# Tuning a minibinder against a Micromonosporaceae kinase

The surface covered by this binder, on a kinase from Micromonosporaceae, combined aromatic side chains with many acidic ones, spread over helices and neighboring loops. The binder was a helical protein of 70 residues.

Target sequence: MFLTVGLPCTGKTTAARRIEIEQQALRLTKDEWVKALYGHENPTAAGDVIEGRLIQIGLRALELGNNVVIDYGLWSRDERSALRQAAADRGAAVELRYFELTPAEQRRRLDQRQAEAPHTTWPMSDEELAEWAAFIEIPTQGELDGSEPVDDPPTGFATWDEWRGFRWPPSVS

Starting binder: MSLEEAAKERNIAKILDIVREHGTPEDVAKLAAVYERTGSLNLVKMHAERILERRGDPEGYQAVKAIPPR

A model of the two together, with the target as the first chain:
Amino acid sequence: MFLTVGLPCTGKTTAARRIEIEQQALRLTKDEWVKALYGHENPTAAGDVIEGRLIQIGLRALELGNNVVIDYGLWSRDERSALRQAAADRGAAVELRYFELTPAEQRRRLDQRQAEAPHTTWPMSDEELAEWAAFIEIPTQGELDGSEPVDDPPTGFATWDEWRGFRWPPSVS
Amino acid sequence: MSLEEAAKERNIAKILDIVREHGTPEDVAKLAAVYERTGSLNLVKMHAERILERRGDPEGYQAVKAIPPR
């Protein structure tokens, strides 16, 4: 199982498409599904349901002996730990691919996207960009190569499967 | 323009109220600091979601998730 990790405009989905071809992996890019179902509208809580349903498809594909690419962003270590455990429970290895740009390069790409498609992007101040860069929980080297033990679930959860059910609910309420 | 700013301030206040109910005073102070640094409703919303995700609080998490990012 391959996990793409990174901020918007870092080339994450382009790399997910390459992994799909090179590794013969089923590619599950959340943004394609959101766009198909909601167009330009914010899916709100339904976005998490879409993520969870795509995760279920990906985990089923692993059980059937296929490689998968989960292409969401996965900025939280807990999200990554939940998926690492789910793959491990199915006998699949996990590899994280972290996509980082310098702040200057990210600024250039965001400004270019804003100029080319102003209705699908928003302008960001330097303070906003810095806060975004600090928000991502950067993968450790052990996360990236899968050598680090998977964390225990947060307090209040007995298993990562229970935590996944909370984080990615099966339906909108 | 002032209507958009008023809507943003109302949504910030809603997020702070949710985290005041479902989180801690320290969590609220973190969100206030993010808003002071950035002026961004979206970033405050993202931080609140992370706080409530980590606490494992479904009601708080879903309440914040329902608030528009802009």

All structures and outcomes here came from computation, and none was measured in a laboratory. Each round mutated the baseline, the best design up to that point, and was judged against it. Mutated residues always belong to the binder, and residues numbered above 70 to the target.

## Round 1: His47 to Asp

Under His47 to Asp, in helix 3, predicted affinity fell sharply. The histidine had hydrogen-bonded to target Glu131 and packed against Phe135. The mutant had no reliable pose, but a negative charge beside Glu131 and the loss of a ring were plausible causes. The baseline stayed.

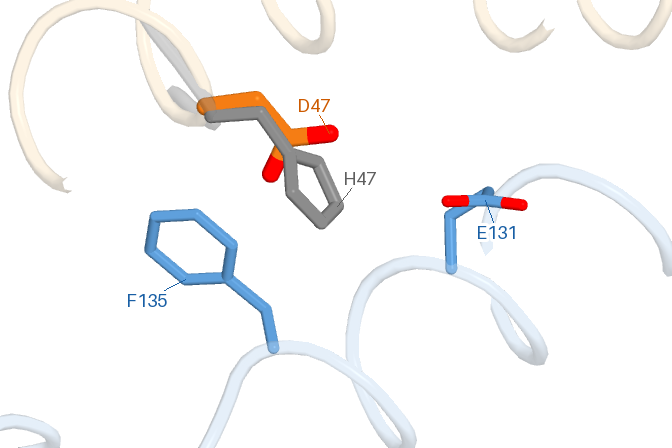
His47 to Asp near Glu131 and Phe135, with the old side chain gray, the new one orange and target residues blue. In every panel, a dashed line is a polar contact in that particular model; only those that persist from model to model count as bonds in the text.

## Round 2: Arg50 to Leu, Asp57 to Leu

Think of Arg50 to Leu in helix 3, with Asp57 to Leu in the following loop, as a large predicted downgrade to binding. Arg50 had packed against target Ser76, Phe135 and Glu137, hydrogen-bonded to the Phe135 backbone and formed a salt bridge with Glu137. Asp57 had only grazed Phe166. Leucine cannot make arginine's polar bonds, but the mutant's placement was uncertain and neither change could be blamed alone. Both were dropped.

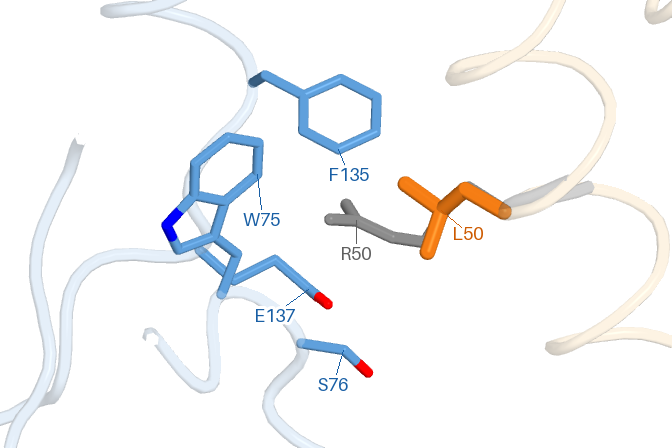
Arg50 to Leu near target Trp75, Ser76, Phe135 and Glu137.

## Round 3: Pro58 to Arg, Gln62 to Arg

Compared with the baseline, the binder carrying Pro58 to Arg and Gln62 to Arg, both in helix 4, gained predicted affinity. Arg58 kept proline's contact with target Phe166, while Arg62 rested against Pro169, which glutamine had hardly reached. Longer side chains and added positive charge may have suited this acidic target. The pair entered the baseline.

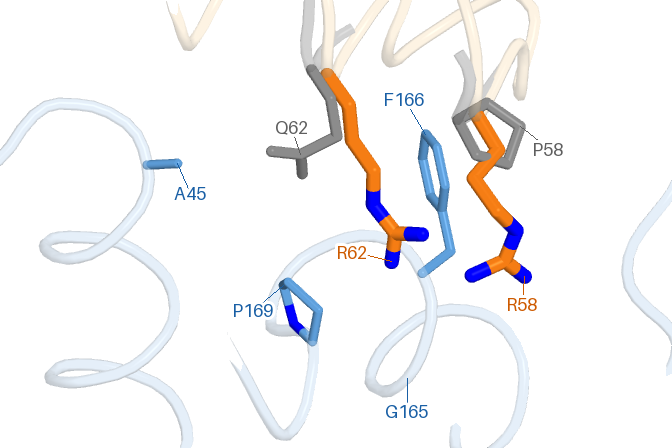
Pro58 to Arg and Gln62 to Arg near target Ala45, Gly165, Phe166 and Pro169.

## Round 4: Ala13 to Glu, Leu43 to Glu

Modeling suggested that, with Ala13 to Glu in helix 1 and Leu43 to Glu in helix 3, the binder lost affinity. Position 13 had no lasting target contact before or after. Leu43 had lain against target Glu128, Glu131 and Trp132. Glu43 hydrogen-bonded to Trp132 but brought its negative charge close to Glu128, a likely source of repulsion. Neither mutation was kept.

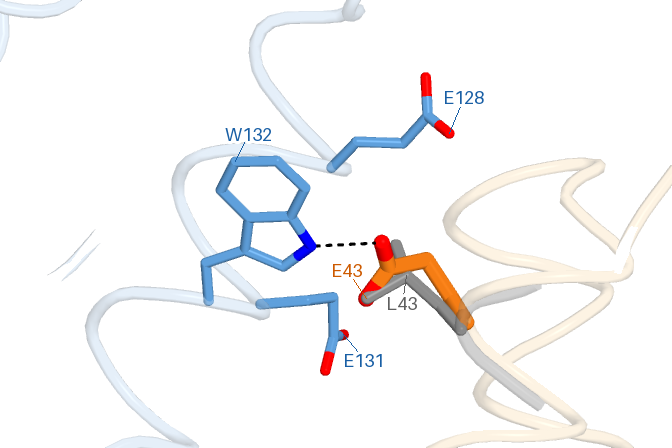
Leu43 to Glu near target Glu128, Glu131 and Trp132.

## Round 5: Asn42 to Thr, Arg50 to Phe

The variant with Asn42 to Thr and Arg50 to Phe, both in helix 3, had far lower predicted affinity. Position 42 lost only a faint touch on target Trp132. Phe50 still packed against Phe135 and Glu137, but the backbone hydrogen bond, salt bridge and Ser76 contact were gone. Packing alone seemed a poor substitute, and the pair was discarded.

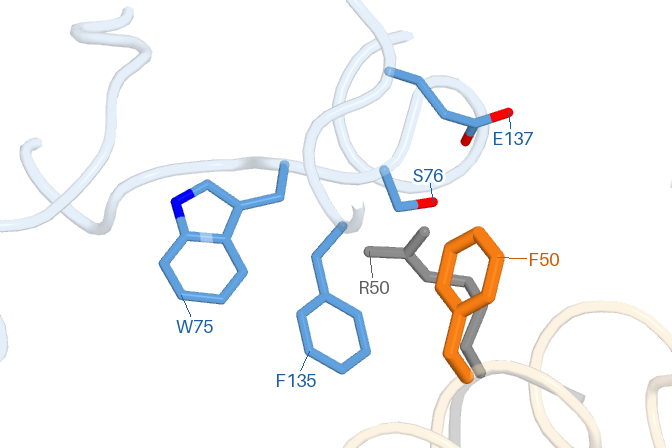
Arg50 to Phe near target Trp75, Ser76, Phe135 and Glu137.

## Round 6: Thr38 to His

Introducing Thr38 to His into helix 2 decreased predicted affinity. Threonine had sat against target Glu128 and Glu131, whereas histidine touched Glu127 and Glu131 and hydrogen-bonded to the latter. Nearby, binder Arg37 lost its salt bridge to Glu131, and binder Val34 and Ser40 lost their packing. The bulkier ring may have disturbed its neighbors more than its new bond repaid. Thr38 stayed.

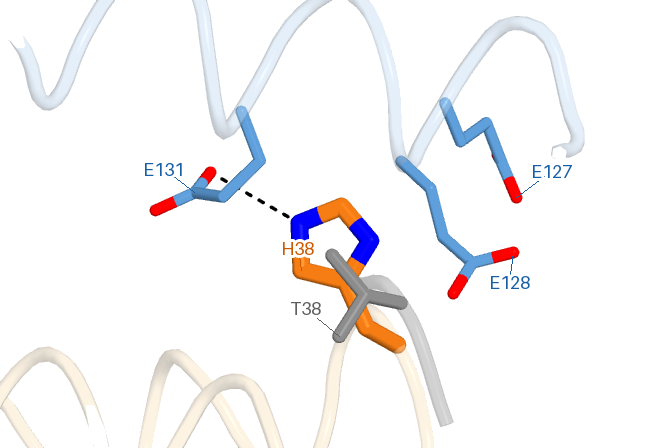
Thr38 to His near target Glu127, Glu128 and Glu131.

## Round 7: Leu43 to Glu

Under Leu43 to Glu alone, computed affinity moved downward. As in round 4, the glutamate hydrogen-bonded to target Trp132 but sat near the like charge of Glu128. This mutation was therefore harmful without Ala13 to Glu, probably because it put an acid among acids. It was not retained.

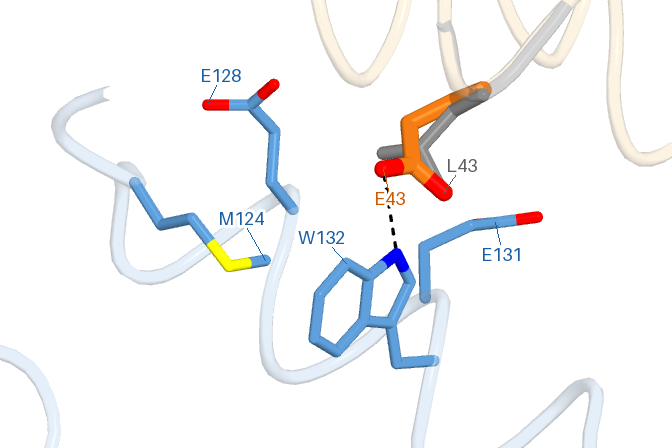
Leu43 to Glu near target Met124, Glu128, Glu131 and Trp132.

## Round 8: Glu53 to Ala, Arg62 to Lys

Glu53 to Ala in helix 3, with Arg62 to Lys in helix 4, was roughly neutral for predicted binding. Glu53 had hydrogen-bonded to target Ser76, packed against Trp163 and formed a salt bridge with Arg167, but it also lay near the acidic Asp78 and Glu79. Alanine traded all this for packing on Phe166, while Lys62 lost the Pro169 contact. Relief from repulsion may have offset the losses. The baseline was unchanged.

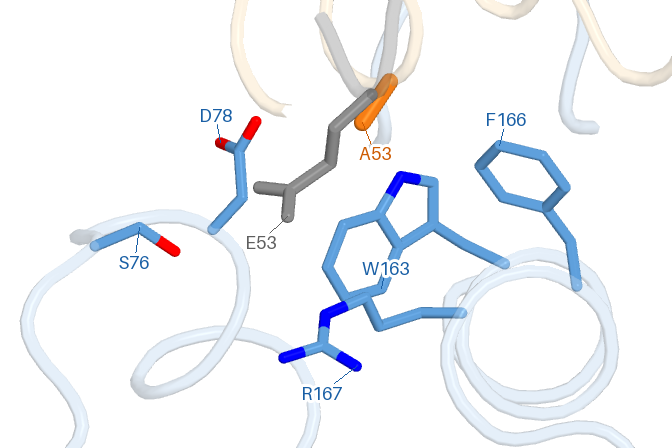
Glu53 to Ala near target Ser76, Asp78, Trp163, Phe166 and Arg167.

## Round 9: Arg50 to Phe

Relative to the baseline, the binder carrying only Arg50 to Phe showed a large loss of predicted affinity. The ring touched just target Phe135, giving up arginine's backbone hydrogen bond and its contacts with Ser76 and Glu137. This isolated the value of Arg50, which probably lay in combining reach, charge and hydrogen bonding. The arginine stayed.

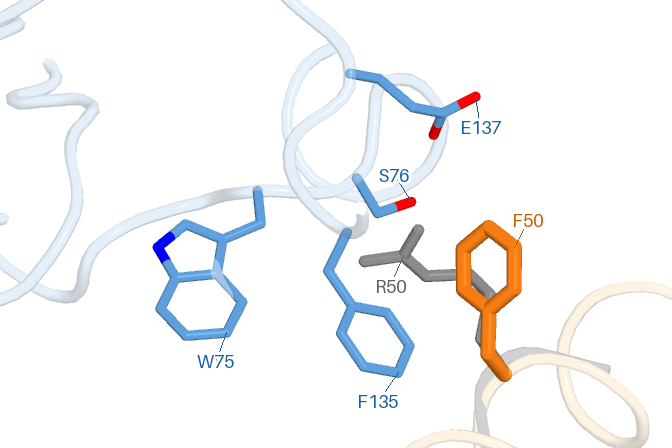
Arg50 to Phe near target Trp75, Ser76, Phe135 and Glu137.

## Round 10: Leu43 to Ala

Modeling suggested that, upon Leu43 to Ala, the binder roughly retained its affinity. Alanine made none of leucine's steady contacts with target Glu128, Glu131 and Trp132, although binder Ser40 gained a hydrogen bond to Glu128. Leucine's packing thus appeared dispensable, implying that glutamate had hurt through what it added. Without a gain, Leu43 remained.

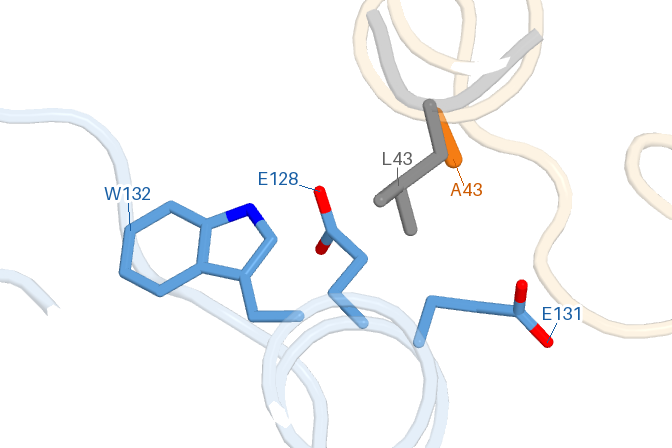
Leu43 to Ala near target Glu128, Glu131 and Trp132.

## Round 11: Glu53 to Ser

The Glu53 to Ser variant had higher predicted affinity than the baseline. Serine gave up the bonds to target Ser76 and Arg167, but removed the negative charge near Asp78 and Glu79 and hydrogen-bonded to Trp163, which alanine's side chain could not do. Binder Arg54 now formed a salt bridge with Asp78, and Arg58 bonded to target Glu162 and the Gly156 backbone. These gains apparently outweighed the losses, which included binder Tyr61's hydrogen bond to target Asp48. Ser53 joined the baseline.

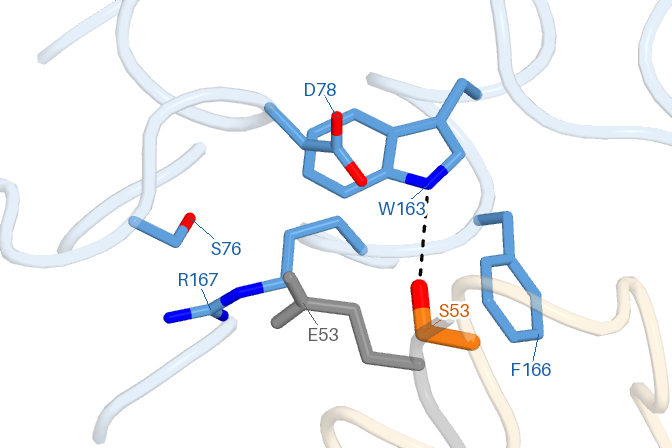
Glu53 to Ser near target Ser76, Asp78, Trp163, Phe166 and Arg167.

## Round 12: Arg50 to Leu, Lys65 to Arg

Introducing Arg50 to Leu, with Lys65 to Arg in helix 4, reduced predicted affinity. Arg65 behaved like lysine, pairing with target Asp48 while lying near the like charge of Arg167. Leu50 kept only the packing on Phe135, and the bonds from binder Ser53 to Trp163 and Arg54 to Asp78 disappeared. Position 50 was the likelier cause, and both mutations were dropped.

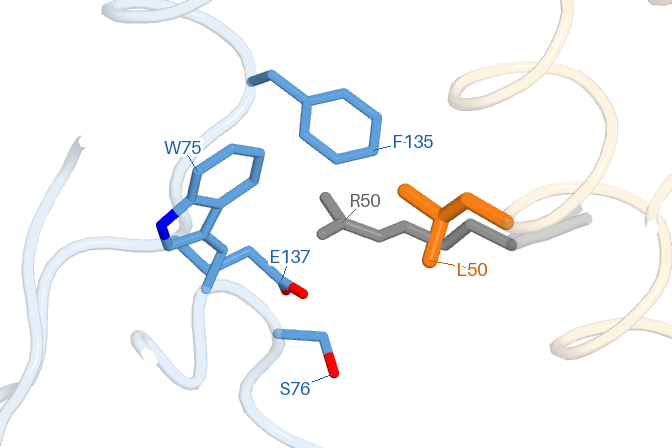
Arg50 to Leu near target Trp75, Ser76, Phe135 and Glu137.

## Round 13: Met46 to Ile, Arg54 to Tyr

Under Met46 to Ile and Arg54 to Tyr, both in helix 3, modeled affinity dropped steeply. Methionine had reached target Trp75, Trp132 and Phe135, but the shorter, branched isoleucine missed Trp75. Tyr54 lost the salt bridge to Asp78 and found no stable partner. Either loss could have mattered, and the baseline stood.

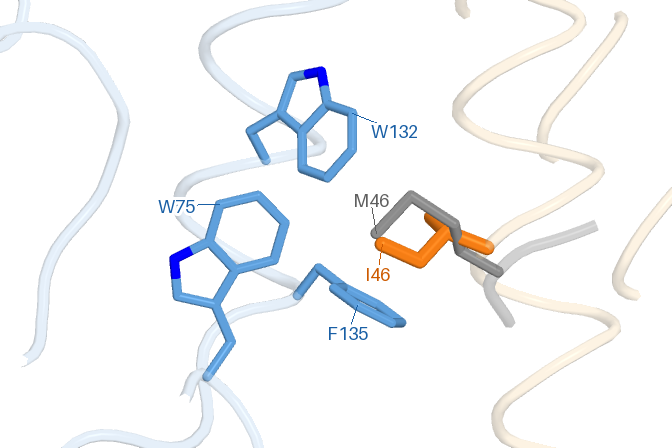
Met46 to Ile near target Trp75, Trp132 and Phe135.

## Round 14: Arg50 to His, Arg54 to Ile

Think of Arg50 to His with Arg54 to Ile as a major downgrade to predicted binding. His50 retained only the contact with target Phe135, and Ile54 merely brushed Pro154 instead of pairing with Asp78. Removing both positive charges probably left this acidic patch poorly matched. Neither change was carried forward.

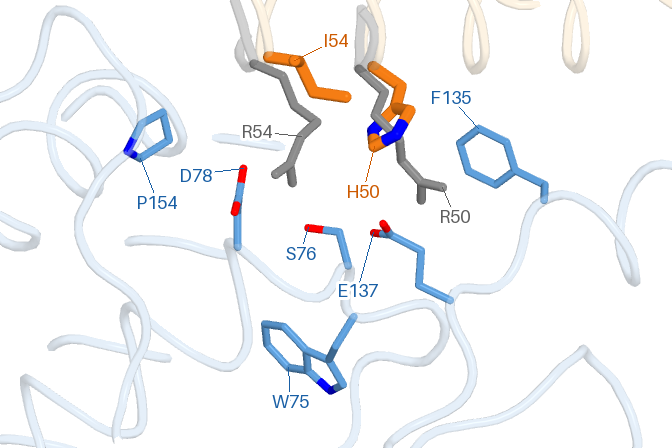
Arg50 to His and Arg54 to Ile near target Trp75, Ser76, Asp78, Phe135, Glu137 and Pro154.

## Round 15: Thr38 to Ser, Arg62 to Phe

Against the baseline, the binder carrying Thr38 to Ser and Arg62 to Phe gained predicted affinity. Ser38 kept the contact with target Glu131 but released Glu128, to which binder Ser40 now hydrogen-bonded. Binder Asn42 settled against Trp132, while His47 lost its hydrogen bond to Glu131. Phe62 packed against Phe166, as Arg62 had by this stage. A smaller residue at 38 or aromatic packing at 62 may have helped, but their effects were not separated. Both entered the baseline.

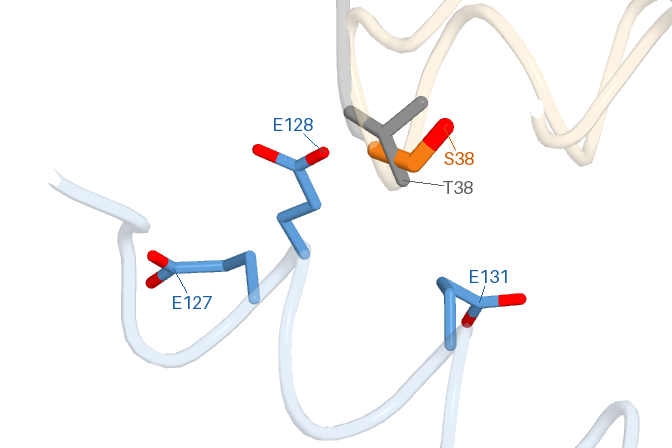
Thr38 to Ser near target Glu127, Glu128 and Glu131.

## Round 16: Ser40 to Asp, Leu43 to Asn

Modeling suggested that Ser40 to Asp, in the loop before helix 3, together with Leu43 to Asn, cost the binder affinity. Asp40 lost serine's hydrogen bond and packing with target Glu128. Asn43 touched Glu131 but no longer Trp132 or Phe135, and binder Asn42 and Met46 also lost Trp132. Since alanine had been tolerated at 43, the added charge or polarity seemed a likelier cause than leucine's absence. The pair was set aside.

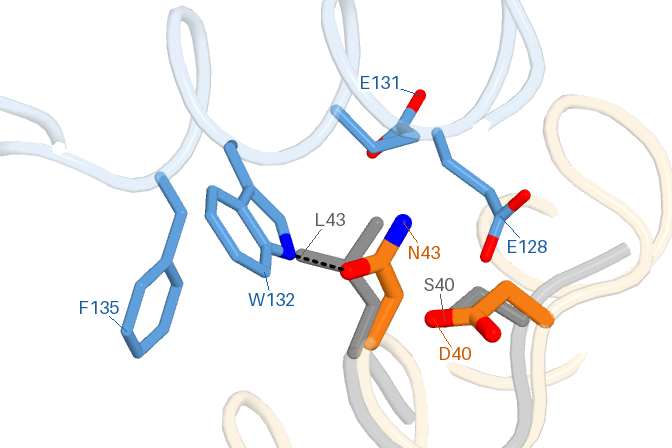
Leu43 to Asn and Ser40 to Asp near target Glu128, Glu131, Trp132 and Phe135.

## Round 17: Arg37 to Ile, Arg50 to Lys

The variant with Arg37 to Ile in helix 2 and Arg50 to Lys had much lower predicted affinity. Ile37 lost the salt bridge and packing with target Glu131. Lys50 still lay against Phe135 and Glu137, but lacked the Ser76 contact and backbone hydrogen bond. Charge alone may not have replaced arginine, though the change at 37 prevented a firm conclusion. Both were discarded.

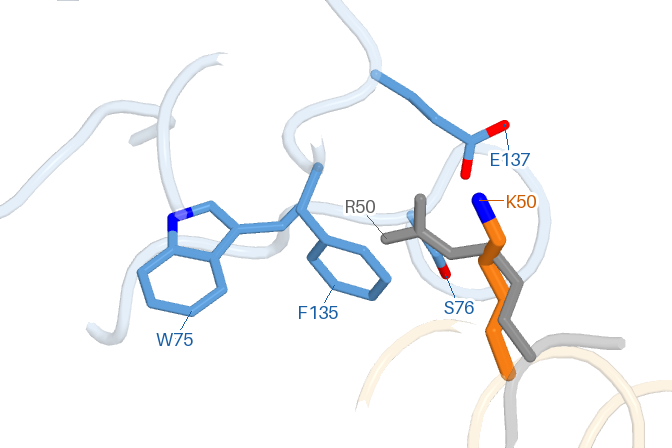
Arg50 to Lys near target Trp75, Ser76, Phe135 and Glu137.

## What this target wanted from a binder

The best design came from round 15 and carried Thr38 to Ser, Glu53 to Ser, Pro58 to Arg and Gln62 to Phe. Its interface was modeled with confidence, and its predicted binding was far better than that of the starting binder.

Final binder: MSLEEAAKERNIAKILDIVREHGTPEDVAKLAAVYERSGSLNLVKMHAERILSRRGDREGYFAVKAIPPR

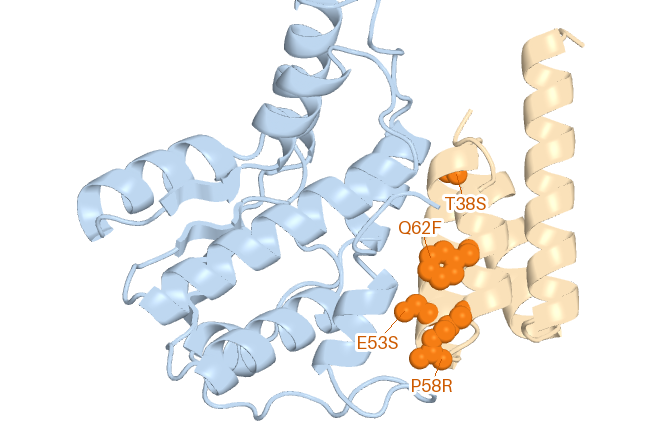
The final complex, with the target pale blue, the binder pale orange and side chains that differ from the start as orange spheres.

The predictions favored a binder that packed against the target's aromatic residues and met its acids with arginine. Arg50 had the strongest support: it spanned Ser76, Phe135 and Glu137 and bonded to the Phe135 backbone, and every variant replacing it fared worse. Arg37 facing Glu131, Arg54 facing Asp78 and Glu137, and Arg58 facing Glu162 fitted the same pattern, although each was only changed in combination.

For packing, the models favored keeping the long, flexible Met46 against Trp75, Trp132 and Phe135, and His47 against Phe135, with binder Tyr61 and Phe62 covering Phe166. Small hydroxyl side chains suited position 53 by Trp163 and appeared to suit 38 and 40 by Glu131 and Glu128. Position 43 accepted nonpolar leucine or alanine.

The predictions argued against acids at 43, 47, 53 and possibly 40, a bulky ring at 38, and giving up the arginines that faced the target's acidic patches.